An arginine stands between a leucine and a phenylalanine on a strand of signal peptidase I from Brevefilum fermentans. That strand and a nearby helix of nonpolar and acidic residues form most of the site for an 82-residue minibinder. The structures and binding effects described here may be plausible, but all are computed, not measured.

Target sequence: MNIVITEKNLSCDTQAFSAIAIDLLDAGRTLRFTAKGGSMDPLIRDGDTLFLAPADPSRIKFGDVVFFVNGGGKPLIHRVIKTQKRGKDRWLLIRGDRANNVDGYFPPSEIFGRVIAVERVGQQIRADQPVYKFLGRLAAWRSRVFSASPRLFSLIYQLIKRIPSFKHYLS

Starting binder: MKKYADEFLAKLKSKGGIRKAELIDEDDDNWIYLLYFASSKDKKKKTRIYLVIDKDSGTGRLYISSDDGKSKFEIEILDVYR

Computed backbone of the complex, before any changes:
Amino acid sequence: MNIVITEKNLSCDTQAFSAIAIDLLDAGRTLRFTAKGGSMDPLIRDGDTLFLAPADPSRIKFGDVVFFVNGGGKPLIHRVIKTQKRGKDRWLLIRGDRANNVDGYFPPSEIFGRVIAVERVGQQIRADQPVYKFLGRLAAWRSRVFSASPRLFSLIYQLIKRIPSFKHYLS
Amino acid sequence: MKKYADEFLAKLKSKGGIRKAELIDEDDDNWIYLLYFASSKDKKKKTRIYLVIDKDSGTGRLYISSDDGKSKFEIEILDVYR
Repeated sequence: MNIVITEKNLSCDTQAFSAIAIDLLDAGRTLRFTAKGGSMDPLIRDGDTLFLAPADPSRIKFGDVVFFVNGGGKPLIHRVIKTQKRGKDRWLLIRGDRANNVDGYFPPSEIFGRVIAVERVGQQIRADQPVYKFLGRLAAWRSRVFSASPRLFSLIYQLIKRIPSFKHYLS
Repeated sequence: MKKYADEFLAKLKSKGGIRKAELIDEDDDNWIYLLYFASSKDKKKKTRIYLVIDKDSGTGRLYISSDDGKSKFEIEILDVYR
């Protein structure tokens, strides 16, 4: 998911905007912007309004949606699907909910922001609400088992779609 | 409230991402700045980045302006004054 709207050839401006966003988050500011792309569908859809707060490295958890820059220099907002301790170091495995491949392992120091709320059709859902936390963790779990069991992936998705409070949100 | 906007911009300059912020316009509701980036050594590019700060709310809006004169809202900063 890119944080830069792209009707023009502004690819080098993507780096400028990501640098600004990183500086703003490092300065403690909360950012509001429109999501583009479908890599986080259905929990974050194209056109949703995202609220992005500075990431606290010690508080990034399994299932969180984070802003980072991948190995190719692209700014992305994807989900933490695994946390792993390696000695005294801690690493985060990150993947888009719809992506075929993981983004890779990142230290918390390379995570610049965390999505704290998503707004759709005038309704805002905070990321710390129990239902949204549950669905995010379920999405992270799905990402880990996807390659091992495509049938389980399909089952989990169908169950999520049937939850009344989230069914309305997904539609 | 201008004091808080000035402090915010000074902090951004100290981080090194922006080289300069120039107040280029002002109306009853807003301060309008042109941002100069440290990475803007490539002077052949005509892309400009503007920051519009709402005086009352402290909400900032970042815009890109290209050679064709079109601008799009990209990022809203909710708490410039904090």

When you put Y4E, K15S and L62V into the starting binder, predicted affinity rises sharply. The start has no reliable placement on the target, whereas binder Ser15, on the first helix, now hydrogen-bonds to target Asp26, and Val62, on the fourth strand, rests against target Ile20. Binder Glu4 makes no lasting contact. Either new contact could help, but no substitution is tested alone. All three enter the baseline, the best design so far.

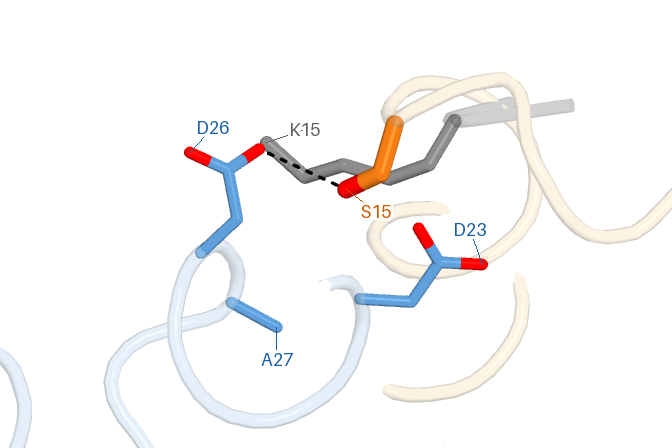
K15S beside target Asp23, Asp26 and Ala27, with the old side chain gray, the new one orange and target residues blue. The close-ups each come from a single predicted structure, whose polar contacts are dashed; only those that persist from model to model count as bonds in the text.

The predicted verdict on I64W, I75E and D79W is much weaker binding. In the baseline, binder Ile64 lies against target Asp13, Ala16 and Phe17, Ile75 covers target Phe17 and Leu31, and Asp79 hydrogen-bonds to target Arg29 and Thr30. The candidate has no dependable pose. Added bulk, a charge on a nonpolar patch and lost hydrogen bonds are all possible causes. The baseline stays.

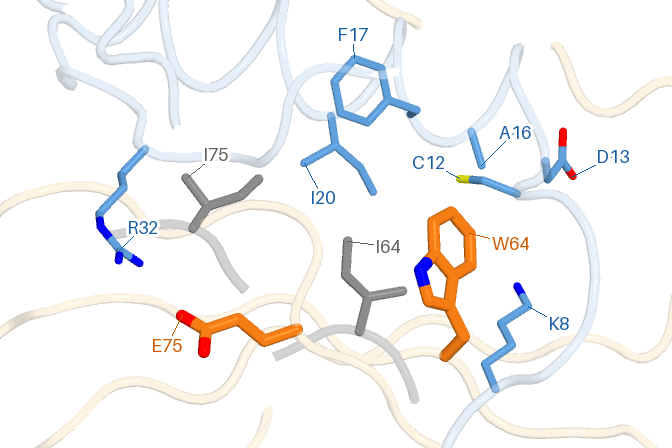
I64W and I75E with target residues including Asp13, Ala16, Phe17 and Arg32.

When T47D, I64W and L78S are introduced into the baseline, modelled binding declines steeply, again without a credible placement. Binder Thr47 had hydrogen-bonded to target Asp13, which an aspartate might repel. Binder Leu78 had lain against target Thr30, Arg32 and Phe51, a surface serine is probably too small to cover. I64W is common to both setbacks, making it suspect without isolating it. Nothing is kept.

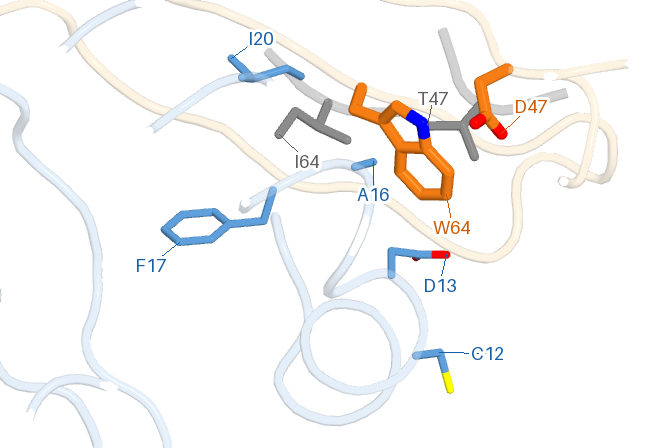
I64W and T47D near target Cys12, Asp13, Ala16, Phe17 and Ile20.

With S15G and F37L, the binder is expected to bind more readily. On its second strand, Phe37 had touched target Ala19 and Ile20, while Leu37 meets target Ala16 and Ile20, perhaps fitting the helix face better. Binder Gly15 gives up the hydrogen bond to target Asp26, and binder Asp79 and Arg82 lose hydrogen bonds too, so the contacts do not readily explain the gain. Both substitutions join the baseline.

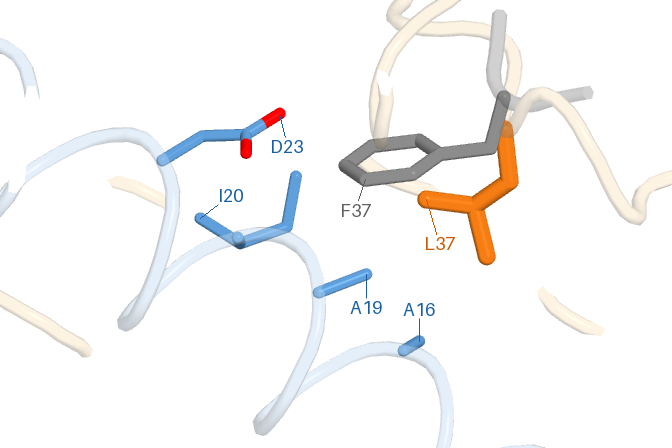
F37L against target Ala16, Ala19, Ile20 and Asp23.

Put E76A into the binder, and predicted affinity falls. Glu76, on the binder's fifth strand, holds target Arg32 through backbone pairing, side-chain packing and a salt bridge. Alanine only grazes that arginine. The binder shifts, its Ile77 takes over the backbone bond, and its Phe73 and Ile75 leave target Phe17 and Leu31 respectively. This lone substitution suggests that the glutamate helps keep the strand in register, and Glu76 stays.

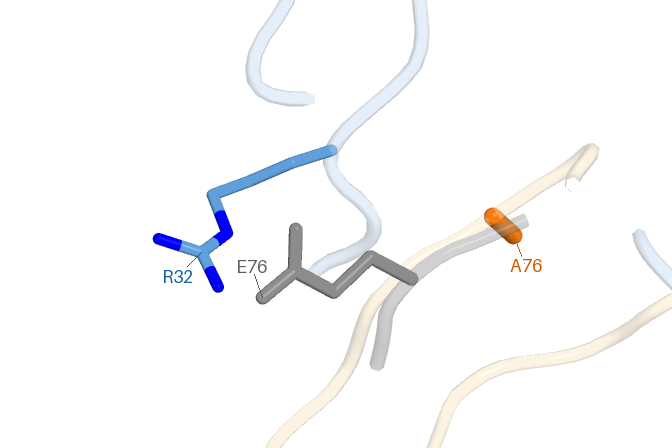
E76A beside target Arg32, with the old binder overlaid on the new pose.

For I18A, E76Q and I77V, the computed verdict is far poorer binding. Binder Ala18 keeps its backbone bond to target Asp23 but loses the isoleucine's contact with target Ile20. Neutral Gln76 leaves target Arg32, and Val77 no longer rests on target Leu24 and Arg29. Lost charge pairing and reduced nonpolar contact probably add together, and the candidate is dropped.

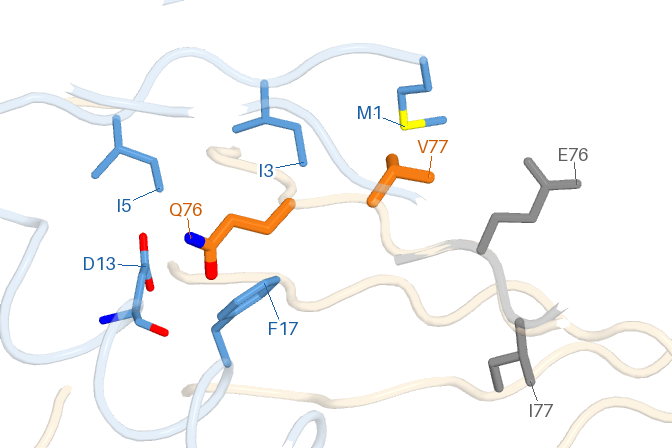
E76Q and I77V near target Ile3, Ile5, Asp13 and Phe17, with the old binder overlaid on the new pose.

When L35R, F73I and E76A enter the baseline, predicted binding declines sharply. Binder Leu35 had only brushed target Ile20, and arginine finds no stable partner there. In a shifted pose, binder residue 73 trades target Phe17 for Ile5 and Leu10, while Ala76 scarcely reaches target Arg32. Binder Leu12 also comes off target Asp23 and Leu24. The loss exceeds that of E76A alone, so at least one companion likely contributes. None is retained.

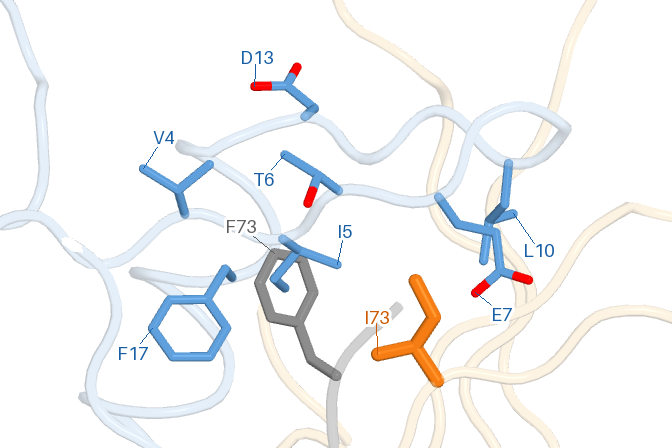
F73I among target residues including Ile5, Leu10, Asp13 and Phe17.

Carrying E76A and L78E, the binder is predicted to bind far less readily. Here Ala76 keeps the backbone bond to target Arg32, and binder Glu78 forms a salt bridge with that arginine, still touching target Phe51 but losing leucine's packing against Thr30. Binder Asp79 and Val80 lose their backbone bonds to target Arg29. Despite new contacts nearby, moving the acid along the chain apparently cannot replace Glu76, and the baseline stands.

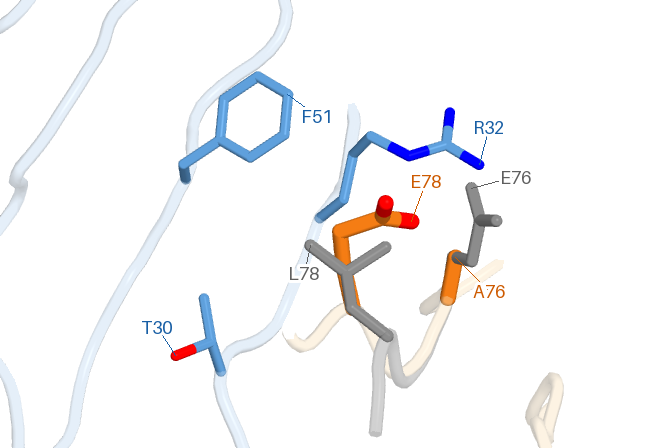
L78E and E76A with target Thr30, Arg32 and Phe51.

When you put I49L and E76K into the binder, computed affinity falls a long way. Lys76 retains the backbone bond to target Arg32 but loses the packing and salt bridge, as might be expected between positive side chains. Leu49, on the third strand, keeps target Ile20 but loses Ala16. The pose moves, taking binder Phe8 off target Leu24 and Arg29. Charge reversal is a likely contributor, and neither substitution is kept.

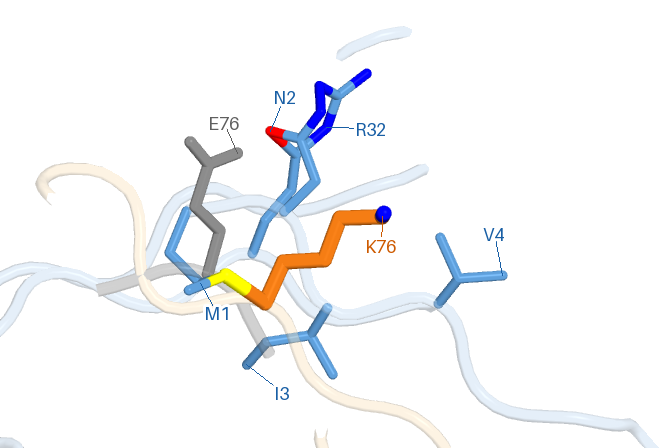
E76K near target Arg32 and Met1 through Val4.

The modelled verdict on F8L and E76R is much worse binding. Binder Leu8 still reaches target Arg29 but not Leu24, which the larger ring had also covered. Arg76 abandons target Arg32 and sits near target Lys36, another positive charge. The rearranged binder also loses its Thr47 bond to target Asp13. This again fits a preference for an acid at position 76, and the baseline is unchanged.

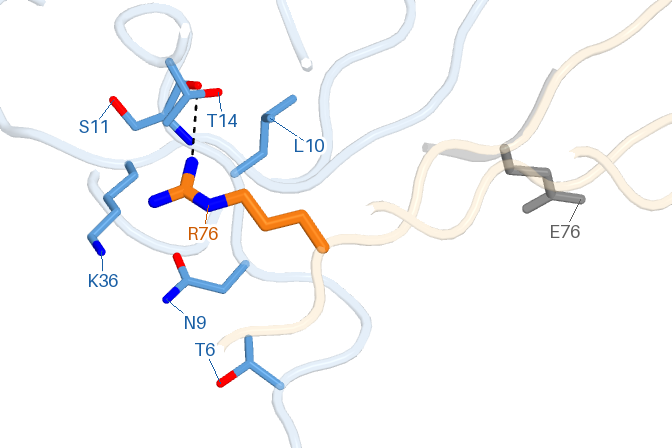
E76R near target residues including Leu10, Thr14 and Lys36, with the old binder overlaid on the new pose.

When S66D and L78F are introduced into the baseline, predicted binding declines. Binder loop position 66 has no persistent target contact with either side chain. Phe78 lies against target Arg32 and Phe51 but loses the leucine's backbone bond and packing with target Thr30, and binder Thr47 loses its bond to target Asp13. The ring may be too bulky for close backbone pairing, though an indirect effect of Asp66 is possible. Both are set aside.

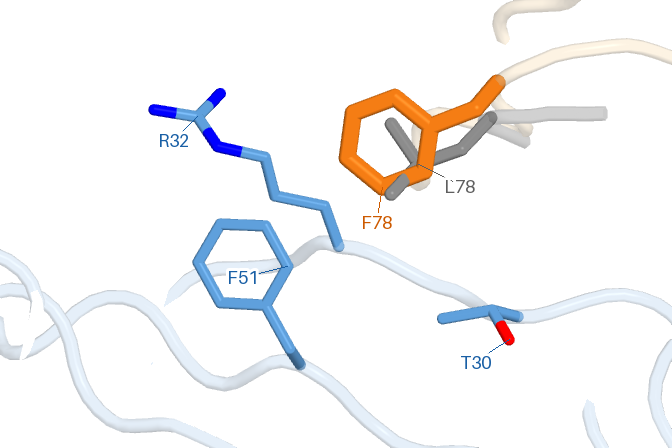
L78F beside target Thr30, Arg32 and Phe51.

With L37F, I64M and R82P, the binder is expected to bind much less readily. Its residue 37 returns from target Ala16 to Ala19, and Met64 touches target Asp13 in place of Ala16 and Phe17. Binder Ile49 also leaves target Ala16 as the pose shifts, while residue 82 merely skims target Arg29 before and after. Poorer packing around target Ala16 is a plausible cause. The baseline remains.

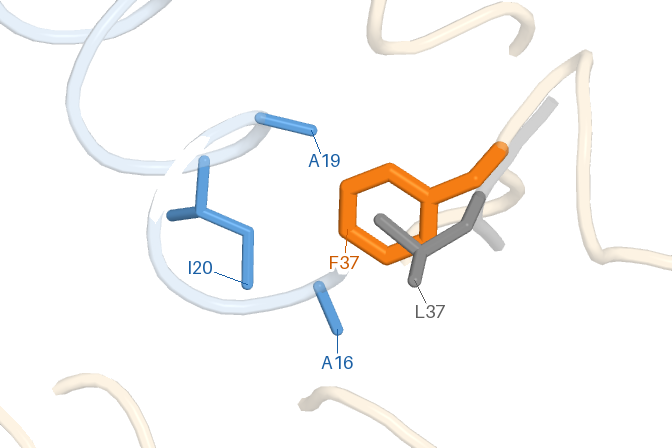
L37F against target Ala16, Ala19 and Ile20.

Put G17R into the binder, and predicted affinity rises. The loop glycine offered only a backbone hydrogen bond to target Asp23. Arginine keeps it, lies along target Ala19, Ile22 and Asp23, and forms salt bridges with target Asp23 and Asp26. A long aliphatic stem with a positive tip appears well suited to this partly nonpolar, partly acidic surface. Binder Asp79 also regains its bond to target Thr30. G17R joins the baseline.

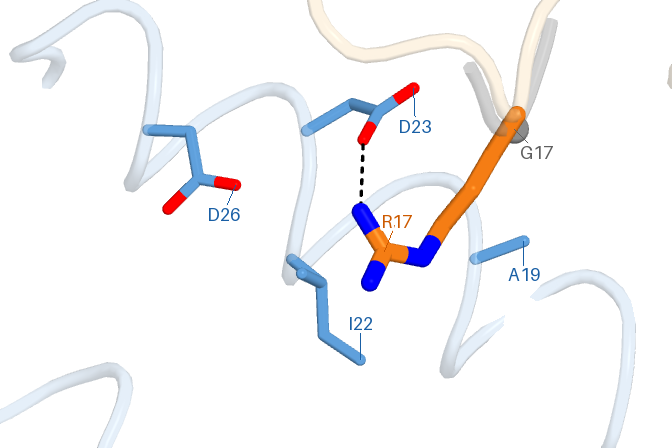
G17R with target Ala19, Ile22, Asp23 and Asp26.

For L12I, D42E and R82N, the predicted verdict is roughly steady binding. Binder Ile12 keeps target Leu24 but loses Asp23, and loop residue 42 remains without a regular partner. Asn82 gives up a hydrogen bond to the backbone of target Gly28 but removes a positive charge beside target Arg29. Small losses and gains may cancel, and the substitutions are not carried forward.

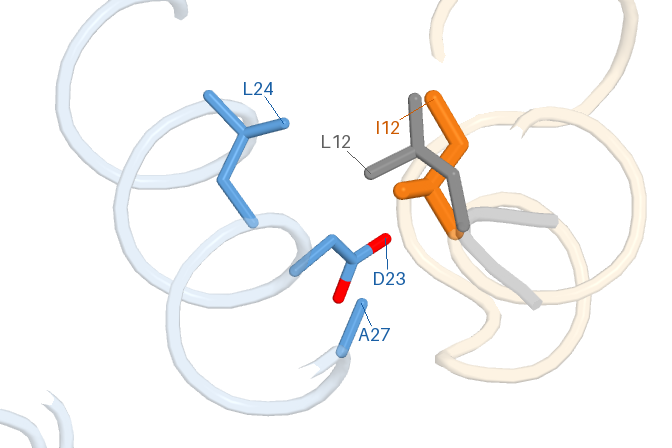
L12I beside target Asp23, Leu24 and Ala27.

When K43I is introduced into the baseline, modelled binding holds about steady. The binder's loop lysine has no consistent contact, whereas isoleucine settles against target Cys12. This extra nonpolar contact brings no clear benefit, perhaps because it is peripheral, and Lys43 stays.

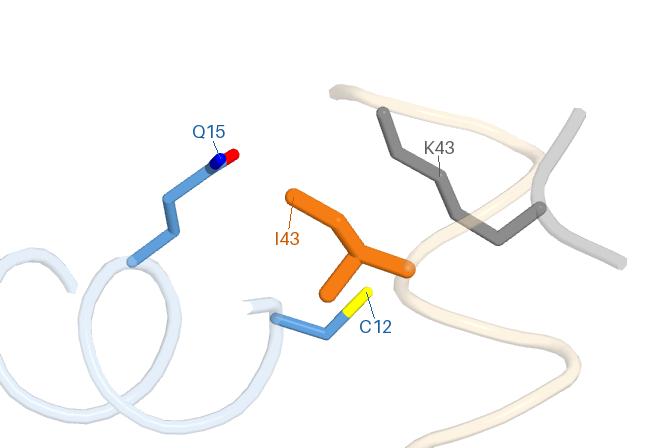
K43I near target Cys12 and Gln15, with the old binder overlaid on the new pose.

The best design overall carries Y4E, K15G (by way of serine), G17R, F37L and L62V. It has a confidently modelled interface and is predicted to bind far better than the start.

Its sequence: MKKEADEFLAKLKSGGRIRKAELIDEDDDNWIYLLYLASSKDKKKKTRIYLVIDKDSGTGRVYISSDDGKSKFEIEILDVYR

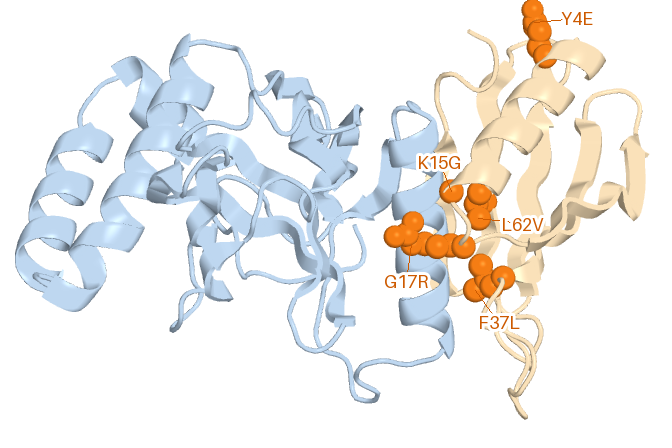
The whole final complex, with the target pale blue, the binder pale orange and side chains that differ from the start as orange spheres.

The predictions favor a binder that pairs its backbone with the target strand, covers the nonpolar helix face and matches the flanking charges. The clearest evidence, from single substitutions, supports glutamate at binder position 76 against target Arg32, and arginine at 17 against target Asp23 and Asp26. Binder Leu78 and Asp79 extend the hydrogen bonding along target Thr30 and Arg29.

Evidence for the nonpolar positions comes from grouped substitutions and is less certain. It favors medium-sized aliphatic side chains at binder positions 18, 37, 49, 62 and 64, around target Ala16, Phe17 and Ile20. It also favors binder Phe73 and Ile75 over target Phe17, and binder Phe8, Leu12 and Ile77 over target Leu24. The changes to avoid on these predictions are a neutral or positive residue at binder position 76 and, more tentatively, tryptophan or methionine at 64, an acid at 75, and a polar or aromatic replacement for Leu78.